The surface covered by the binder ran along the edge of a beta sheet, across a hydrophobic patch bordered by positive charge, and onto neighbouring helices and loops. It belonged to a DUF3850 domain-containing protein from Flavobacteriales, and the binder was an 82-residue minibinder. Every structure and every effect on binding described here was computed, not measured.

Target sequence: MKVHRLKLQQPYFEDVFYNRKEFEVRKNDRDYQVGDRLVLFEDPTENTLHKYVMKDIKYILEGGQFGIEPGYVVLGLKEIPNAGNLIDAINEMRLQENINITENRKIITKNNNNFTL

Starting binder: MLIKLDDYYVVLNTLKKKNSDETIRAATPIYFNEDGSIDVFAIPYDKPINSGTVNVKLEDDGTLKLKVILGDYESEVTVKLQ

Here is the predicted structure of the unmutated complex.
């Protein structure tokens, strides 16, 4: 599973965020596959505020047919199920990149938010 | 906890529900893009929350401050980048 980070302008961001729009039309410049995940960021970003919504790709219609321009895709989106996607996302991050763990018990929080592996 | 990968970082954090002791855990990837922008989003382990808000500030000394909001859950996290 690949994670694709994309920007999405209003009003389309809100429509995806509230499940009114269940697809994305994009230039096919990122090896999209069914089962990949989109992270859609609101664009423009309000100051340092990063609103986002995550969806999984369940269907791909390639352009060059049905009046859709070649080089584009229509991505059919679905809601992300819970726990299984969390585990898969962590494993995908580890598989895509070398992992360096700086500390296994470093504690730096205002709200006492602490983690261990 | 901060995990460094080749192209991005991941913070593992616990978020607390307002006015409650209930918590969820999340992994929060942090990507530094070539244009200088920062992409940050939290992935909860314990709840199917697919959207959120992250306030991010990177200080000159490599300190990264995050406020993460996932539905009714939030946290503030400070980590030092290497």
């Amino acid at each position: 599973m690949k994670v694709h980070r994309l920007k999405l302008q209003q009003p389309y961001f809100e429509d995806v965020f509230y499940n009114r729009k269940e697809f994305e039309v994009r230039k096919n410049d990122r090896d999209y596959q069914v089962g990949d995940r989109l992270v859609l960021f609101e664009d423009p970003t309000e100051n340092t505020l990063h609103k986002y919504v995550m969806k999984d790709i369940k269907y791909i219609l390639e352009g060059g047919q049905f009046g859709i321009e070649p080089g584009y895709v229509v991505l059919g989106l679905k809601e992300i199920p819970n726990a299984g996607n969390l585990i898969d996302a962590i494993n995908e991050m580890r598989l895509q990149e070398n992992i360096n763990i700086t500390e296994n018990r470093k504690i730096i929080t205002k709200n006492n938010n602490n983690f261990t592996l | 906890m901060l995990i460094k990968l080749d192209d991005y970082y991941v913070v593992l954090n616990t978020l607390k529900k307002k006015n409650s002791d209930e918590t969820i855990r999340a992994a929060t990837p942090i990507y530094f893009n070539e244009d200088g922008s920062i992409d940050v989003f939290a992935i909860p382990y314990d709840k199917p929350i697919n959207s959120g808000t992250v306030n991010v500030k990177l200080e000159d000394d490599g300190t990264l401050k995050l406020k993460v909001i996932l539905g009714d859950y939030e946290s503030e996290v400070t980590v030092k980048l290497q």

Binder residues 50 to 56 paired, backbone to backbone, with target residues 48 to 54. The binder's Phe41 rested against the target's Arg5, Val39, Phe41, Tyr52 and Met54, and binder Asp39 formed a salt bridge with that arginine. Each mutant was compared with its parent sequence, the best design so far, and swaps were kept only when predicted binding improved.

Swapping tyrosine 45 to leucine left predicted binding about the same. This binder loop residue still touched target Leu86 and also reached Asn85, suggesting that the contact did not require an aromatic ring.

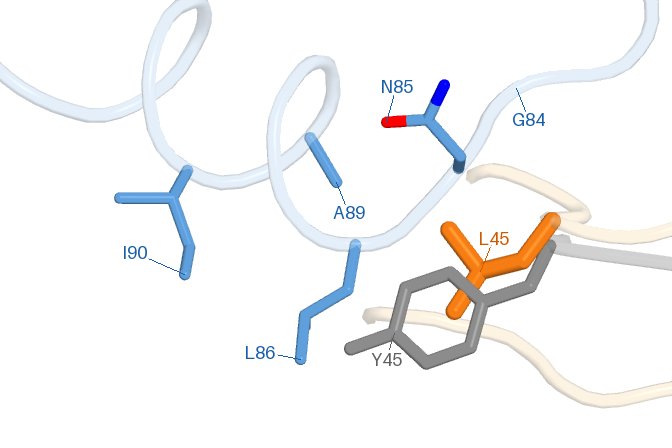
Tyrosine 45 to leucine, with the old side chain gray, the new one orange, and target residues including Asn85 and Leu86 blue. Here and below, any dashes link polar atoms that lie close in one sampled model; the text goes by what most predictions agree on, which may be fewer bonds.

The mutant combining proline 44 to leucine with tyrosine 45 to tryptophan scored below the parent sequence. Position 45 lost its packing against target Leu86, and both new residues only grazed the target around Ala83 and Gly84. Either the larger ring or the loss of proline's rigidity could have been responsible.

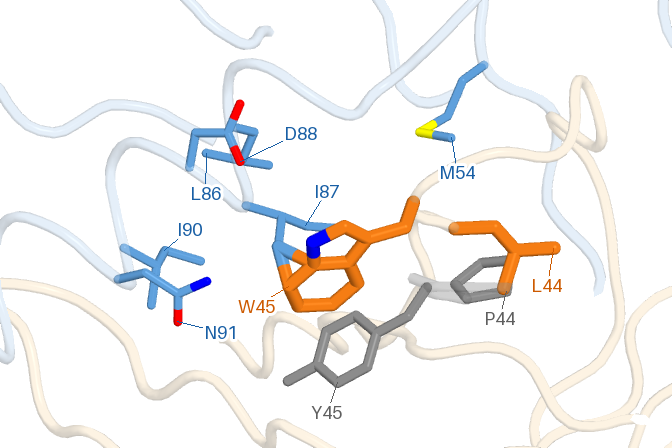
Proline 44 to leucine and tyrosine 45 to tryptophan, with target Met54, Leu86 and Asp88.

Changing aspartate 6 to glutamate made no real difference to predicted binding. The longer side chain brought its negative charge close to target Glu97, but new contacts elsewhere may have offset any repulsion.

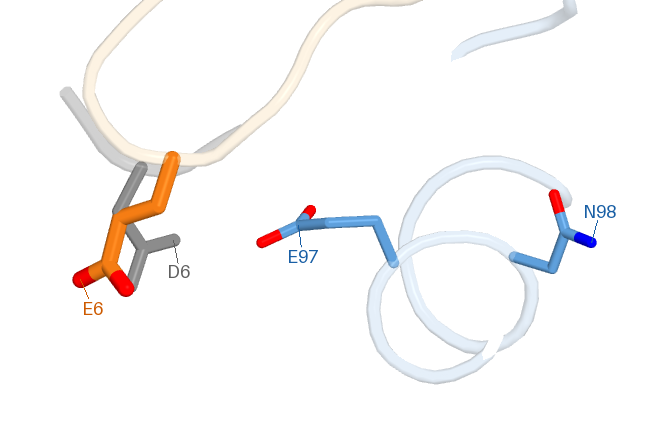
Aspartate 6 to glutamate, with target Glu97 and Asn98.

Aspartate 6 to glutamate together with glycine 52 to alanine was predicted to bind worse, and the binder could not be placed reliably. Since the glutamate alone had been tolerated, suspicion fell on the alanine. Binder Gly52 had shared a backbone hydrogen bond with target Tyr52, and a methyl group may have crowded that pairing.

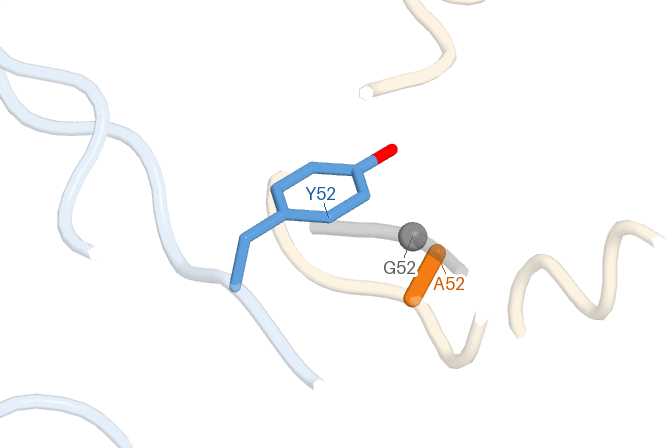
Glycine 52 to alanine, with target Tyr52.

With methionine 1 to tyrosine and aspartate 39 to glutamine, the mutant scored level with the parent sequence. Position 1 let go of the target's tail, Phe115 to Leu117. Binder Gln39 replaced the salt bridge to target Arg5 with a hydrogen bond and stayed against target Phe41, so a negative charge seemed dispensable there.

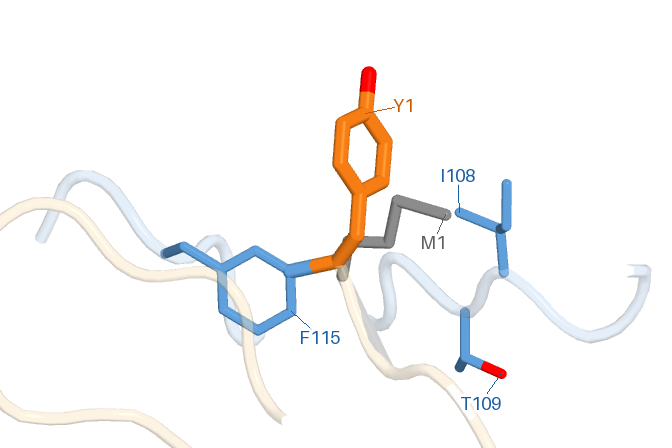
Methionine 1 to tyrosine, with target Ile108, Thr109 and Phe115, and the old binder overlaid on the new pose.

Threonine 78 to leucine was expected to bind about as well as the parent sequence. The residue's backbone pairing moved from target Ile108 to Asn113 and Phe115, apparently trading one arrangement for a comparable one.

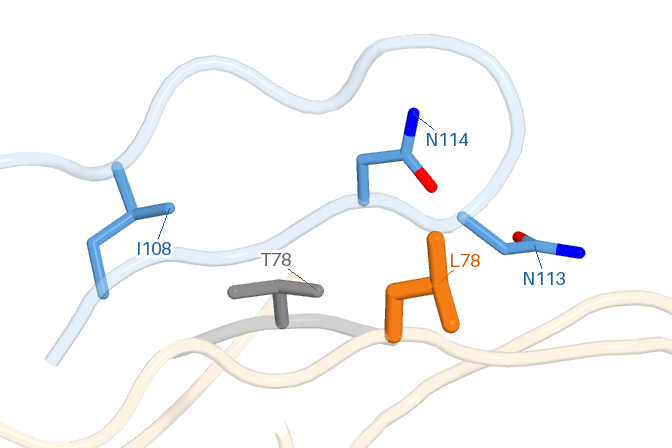
Threonine 78 to leucine, with target Ile108, Asn113 and Asn114.

Swapping alanine 42 to proline and threonine 53 to isoleucine left predicted binding essentially unchanged. The proline kept the backbone hydrogen bond to target Tyr52 and leaned against that residue, while the isoleucine reached target Lys51 as well as Leu49. Extra contact did not guarantee a predicted gain.

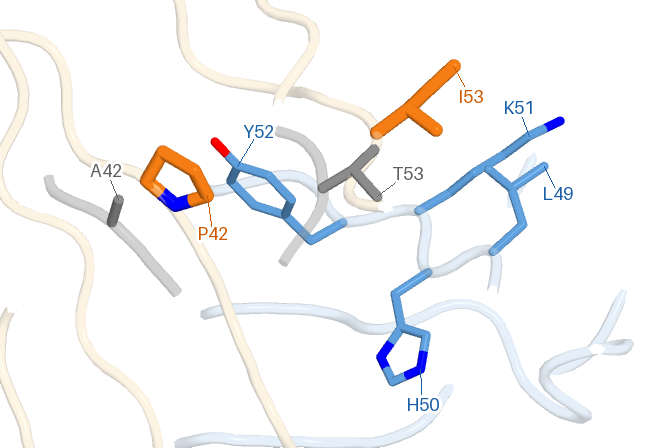
Alanine 42 to proline and threonine 53 to isoleucine, with target Leu49 through Tyr52.

Asparagine 55 to aspartate was predicted to bind better, and this mutant became the parent sequence. Sitting in the binder's pairing strand, the aspartate stayed against target Leu49 and added a hydrogen bond to target Thr48. Carboxylates are good hydrogen bond acceptors, so it may have secured that end of the pairing. The binder also shifted, bringing its Leu2 and Tyr9 onto the target's tail.

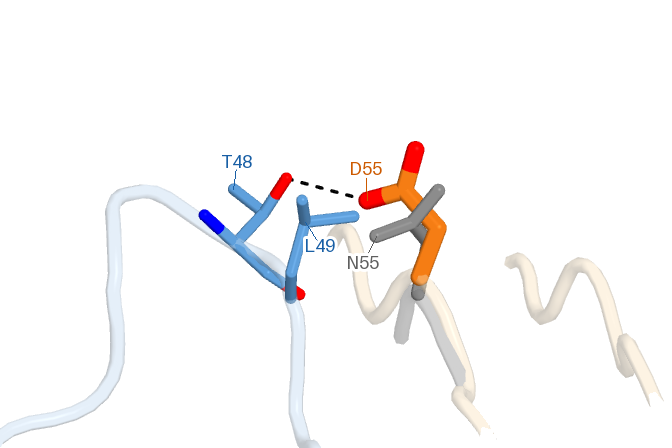
Asparagine 55 to aspartate, with target Thr48 and Leu49, and the old binder overlaid on the new pose.

Leucine 2 to valine with lysine 80 to leucine scored about even with the new parent sequence. The valine lost target Ile108 but still touched Phe115 and Leu117. Position 80 kept its backbone hydrogen bonds to the target's tail, which need no particular side chain.

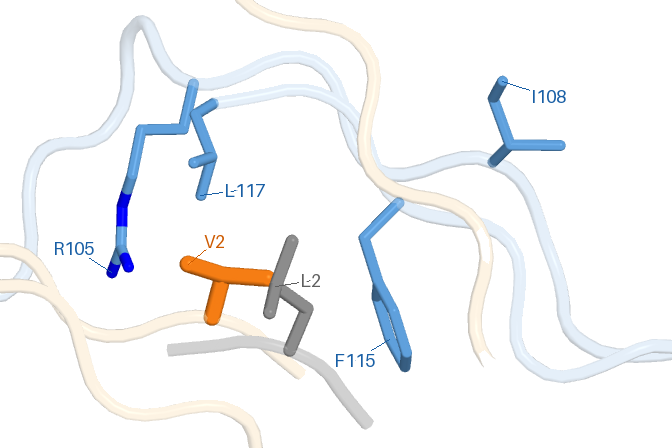
Leucine 2 to valine, with target Arg105, Ile108, Phe115 and Leu117.

For valine 40 to tryptophan, predicted binding was far weaker, and no trustworthy arrangement of the complex emerged. The valine, in a binder strand, had only brushed the target's Phe41, His50 and Tyr52. Light contact need not mean spare room, and tryptophan was probably too bulky.

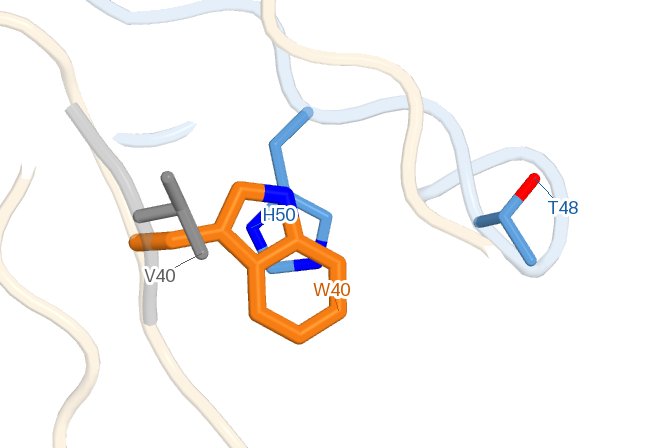
Valine 40 to tryptophan, with target Thr48 and His50.

The mutant carrying tyrosine 8 to glycine and valine 54 to isoleucine scored above the parent sequence and replaced it. Binder Ile54 kept its backbone bond to target His50 and, being one carbon larger, also reached target Tyr52. Position 8 gave up its packing and hydrogen bond with target Met93, a residue that binder Tyr31 engaged in the shifted complex. Target Lys7 gained a salt bridge from binder Asp35 and a hydrogen bond from binder Ser37. Neither swap was tried alone, so the credit could not be divided.

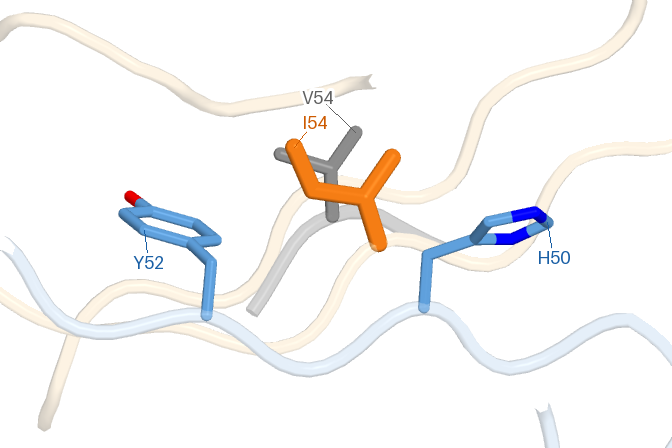
Valine 54 to isoleucine, with target His50 and Tyr52.

Alanine 26 to phenylalanine plus tyrosine 31 to lysine was expected to give a far weaker binder. Position 26 had no lasting target contact before or after. At strand position 31, lysine lost target Met93 and put a positive charge beside target Arg5, and the links to target Lys7 disappeared. Repulsion was a plausible cause, though the phenylalanine may have contributed indirectly.

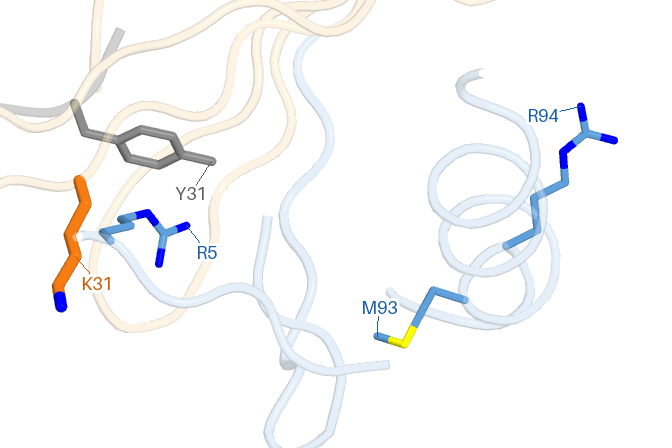
Tyrosine 31 to lysine, with target Arg5, Met93 and Arg94.

Changing the binder's phenylalanine 41 to arginine made predicted binding far weaker. The arginine found a salt bridge with target Glu92, but lost the target's Phe41 and Met54 and sat near its positively charged Arg5. An ion pair apparently could not make up for removing a ring from the hydrophobic patch.

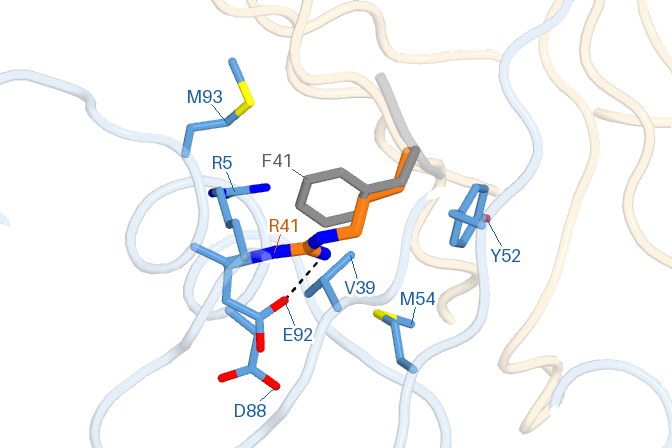
Phenylalanine 41 to arginine, with target Arg5, Val39, Tyr52, Met54 and Glu92.

Leucine 2 to isoleucine scored much like the parent sequence. By then the leucine had no stable target contact, and its isomer only skimmed target Ile107 and Ile108, so little seemed to depend on it. Binder Ser37 lost its hydrogen bond to target Lys7 without evident cost.

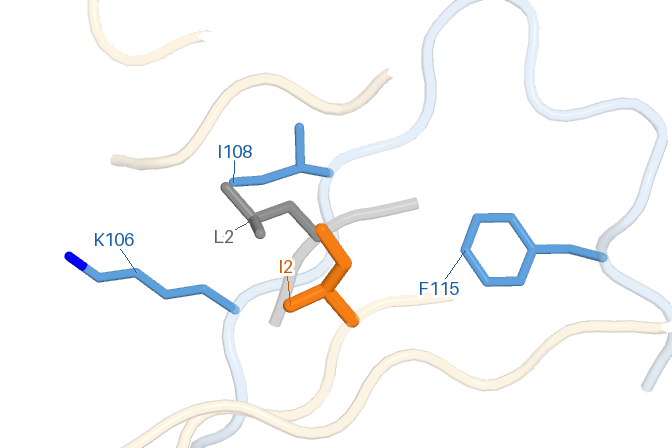
Leucine 2 to isoleucine, with target Lys106, Ile108 and Phe115.

Threonine 14 to histidine was predicted to bind worse. This strand position, previously free of the target, gained a contact with target Phe115, while binder Tyr31 stopped packing against target Met93. That packing had also vanished in the preceding mutant, so the contacts did not clearly explain the decline.

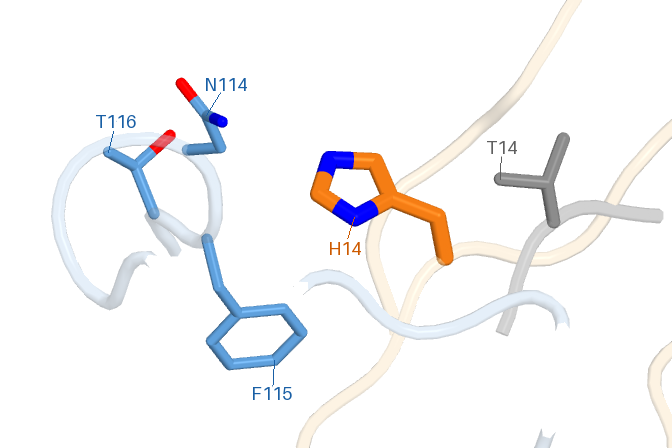
Threonine 14 to histidine, with target Asn114, Phe115 and Thr116.

Phenylalanine 41 to methionine with serine 51 to alanine scored far below the parent sequence. The alanine preserved the serine's contacts with target Phe17 and Val53. The methionine remained on the hydrophobic patch but exchanged target Met54 for Met93, and binder Tyr31 and Asp35 lost contacts. A flexible chain may have been a poor substitute for a flat ring, although the two swaps were not separated.

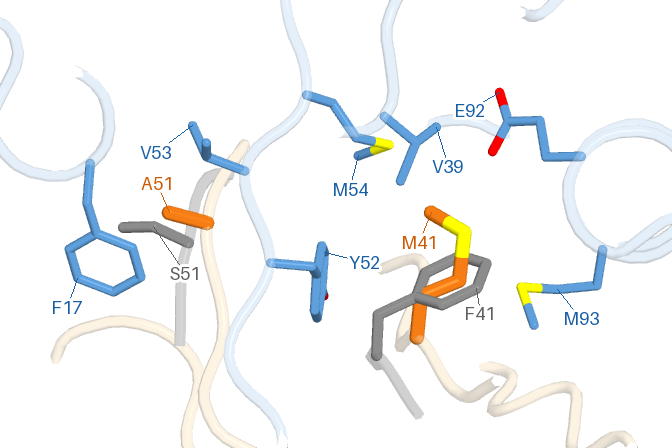
Phenylalanine 41 to methionine and serine 51 to alanine, with target Phe17, Val39, Tyr52, Val53, Met54 and Met93.

After swapping isoleucine 38 to tyrosine and aspartate 39 to tryptophan, predicted binding stayed about the same. The tyrosine settled against target His50, and the tryptophan lay against the target's Arg5, Lys7 and Phe41. The salt bridges to both basic residues were lost, but aromatic rings pair well with cations, which may have compensated.

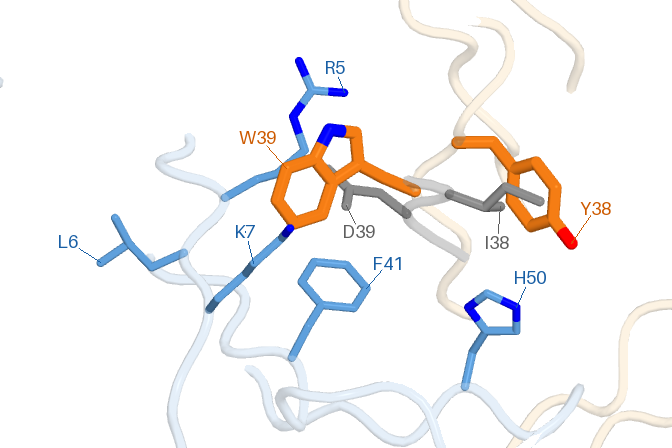
Isoleucine 38 to tyrosine and aspartate 39 to tryptophan, with target Arg5, Lys7, Phe41 and His50.

The mutant with tyrosine 31 to lysine and lysine 47 to leucine was expected to be a weaker binder. Position 31 lost its hold on target Arg5 and Met93, and the links to target Lys7 again broke. Loop position 47 gave up only a faint contact with target Ala83. Both mutants containing Lys31 had thus fallen in the predictions, which implicated that swap without isolating it.

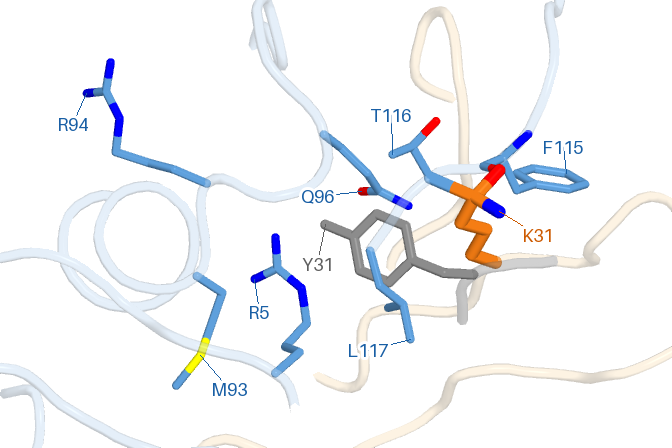
Tyrosine 31 to lysine, with target Arg5, Met93, Arg94 and Gln96.

Lysine 4 to leucine scored below the parent sequence. The lysine, in the binder's first strand, had only glanced off target Asn100, and the leucine found no lasting partner. The hydrogen bond from binder Ser37 to target Lys7 was lost, but that had been tolerated before, leaving the cause unclear.

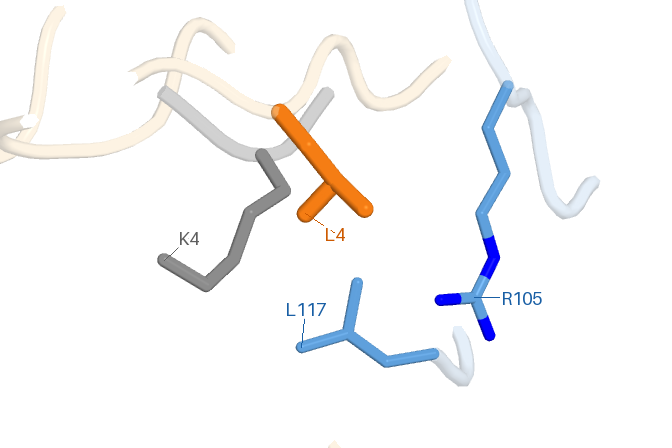
Lysine 4 to leucine, with target Arg105 and Leu117, and the old binder overlaid on the new pose.

The best design overall carried tyrosine 8 to glycine, valine 54 to isoleucine and asparagine 55 to aspartate. It was predicted to bind far better than the starting binder, and its interface was modelled with confidence.

Final binder: MLIKLDDGYVVLNTLKKKNSDETIRAATPIYFNEDGSIDVFAIPYDKPINSGTIDVKLEDDGTLKLKVILGDYESEVTVKLQ

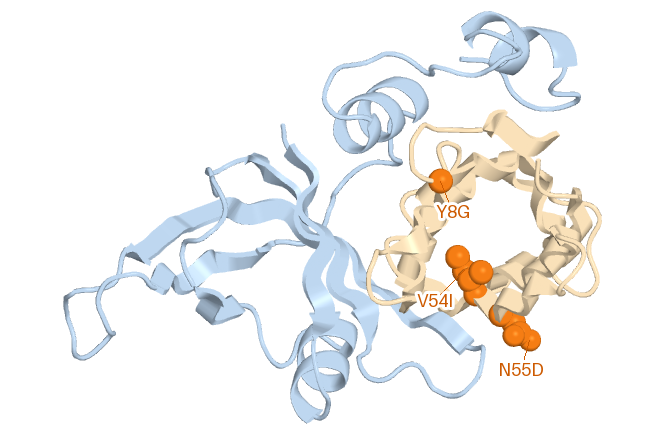
The whole final complex, with the target pale blue, the binder pale orange and the side chains that differ from the start as orange spheres.

Against this target, the predictions favored a binder strand paired with target residues 48 to 54. Along it, they preferred glycine at binder position 52 and an aspartate at 55 able to hydrogen bond with target Thr48. Isoleucine at 54, against target Tyr52, was favored in combination with glycine at 8. Beside that pairing, they favored phenylalanine at binder position 41 on the hydrophobic patch, and tyrosine at 31 spanning target Arg5 and Met93. Binder position 39 was more forgiving, accepting glutamine or tryptophan in double mutants, and position 45 took either tyrosine or leucine.

The predictions argued most clearly against tryptophan at binder position 40 and positive charge near target Arg5. They also disfavored histidine at 14 and leucine at 4, for uncertain reasons. On the evidence of double mutants, they further suggested avoiding methionine at 41, alanine at 52, and leucine at 44 combined with tryptophan at 45.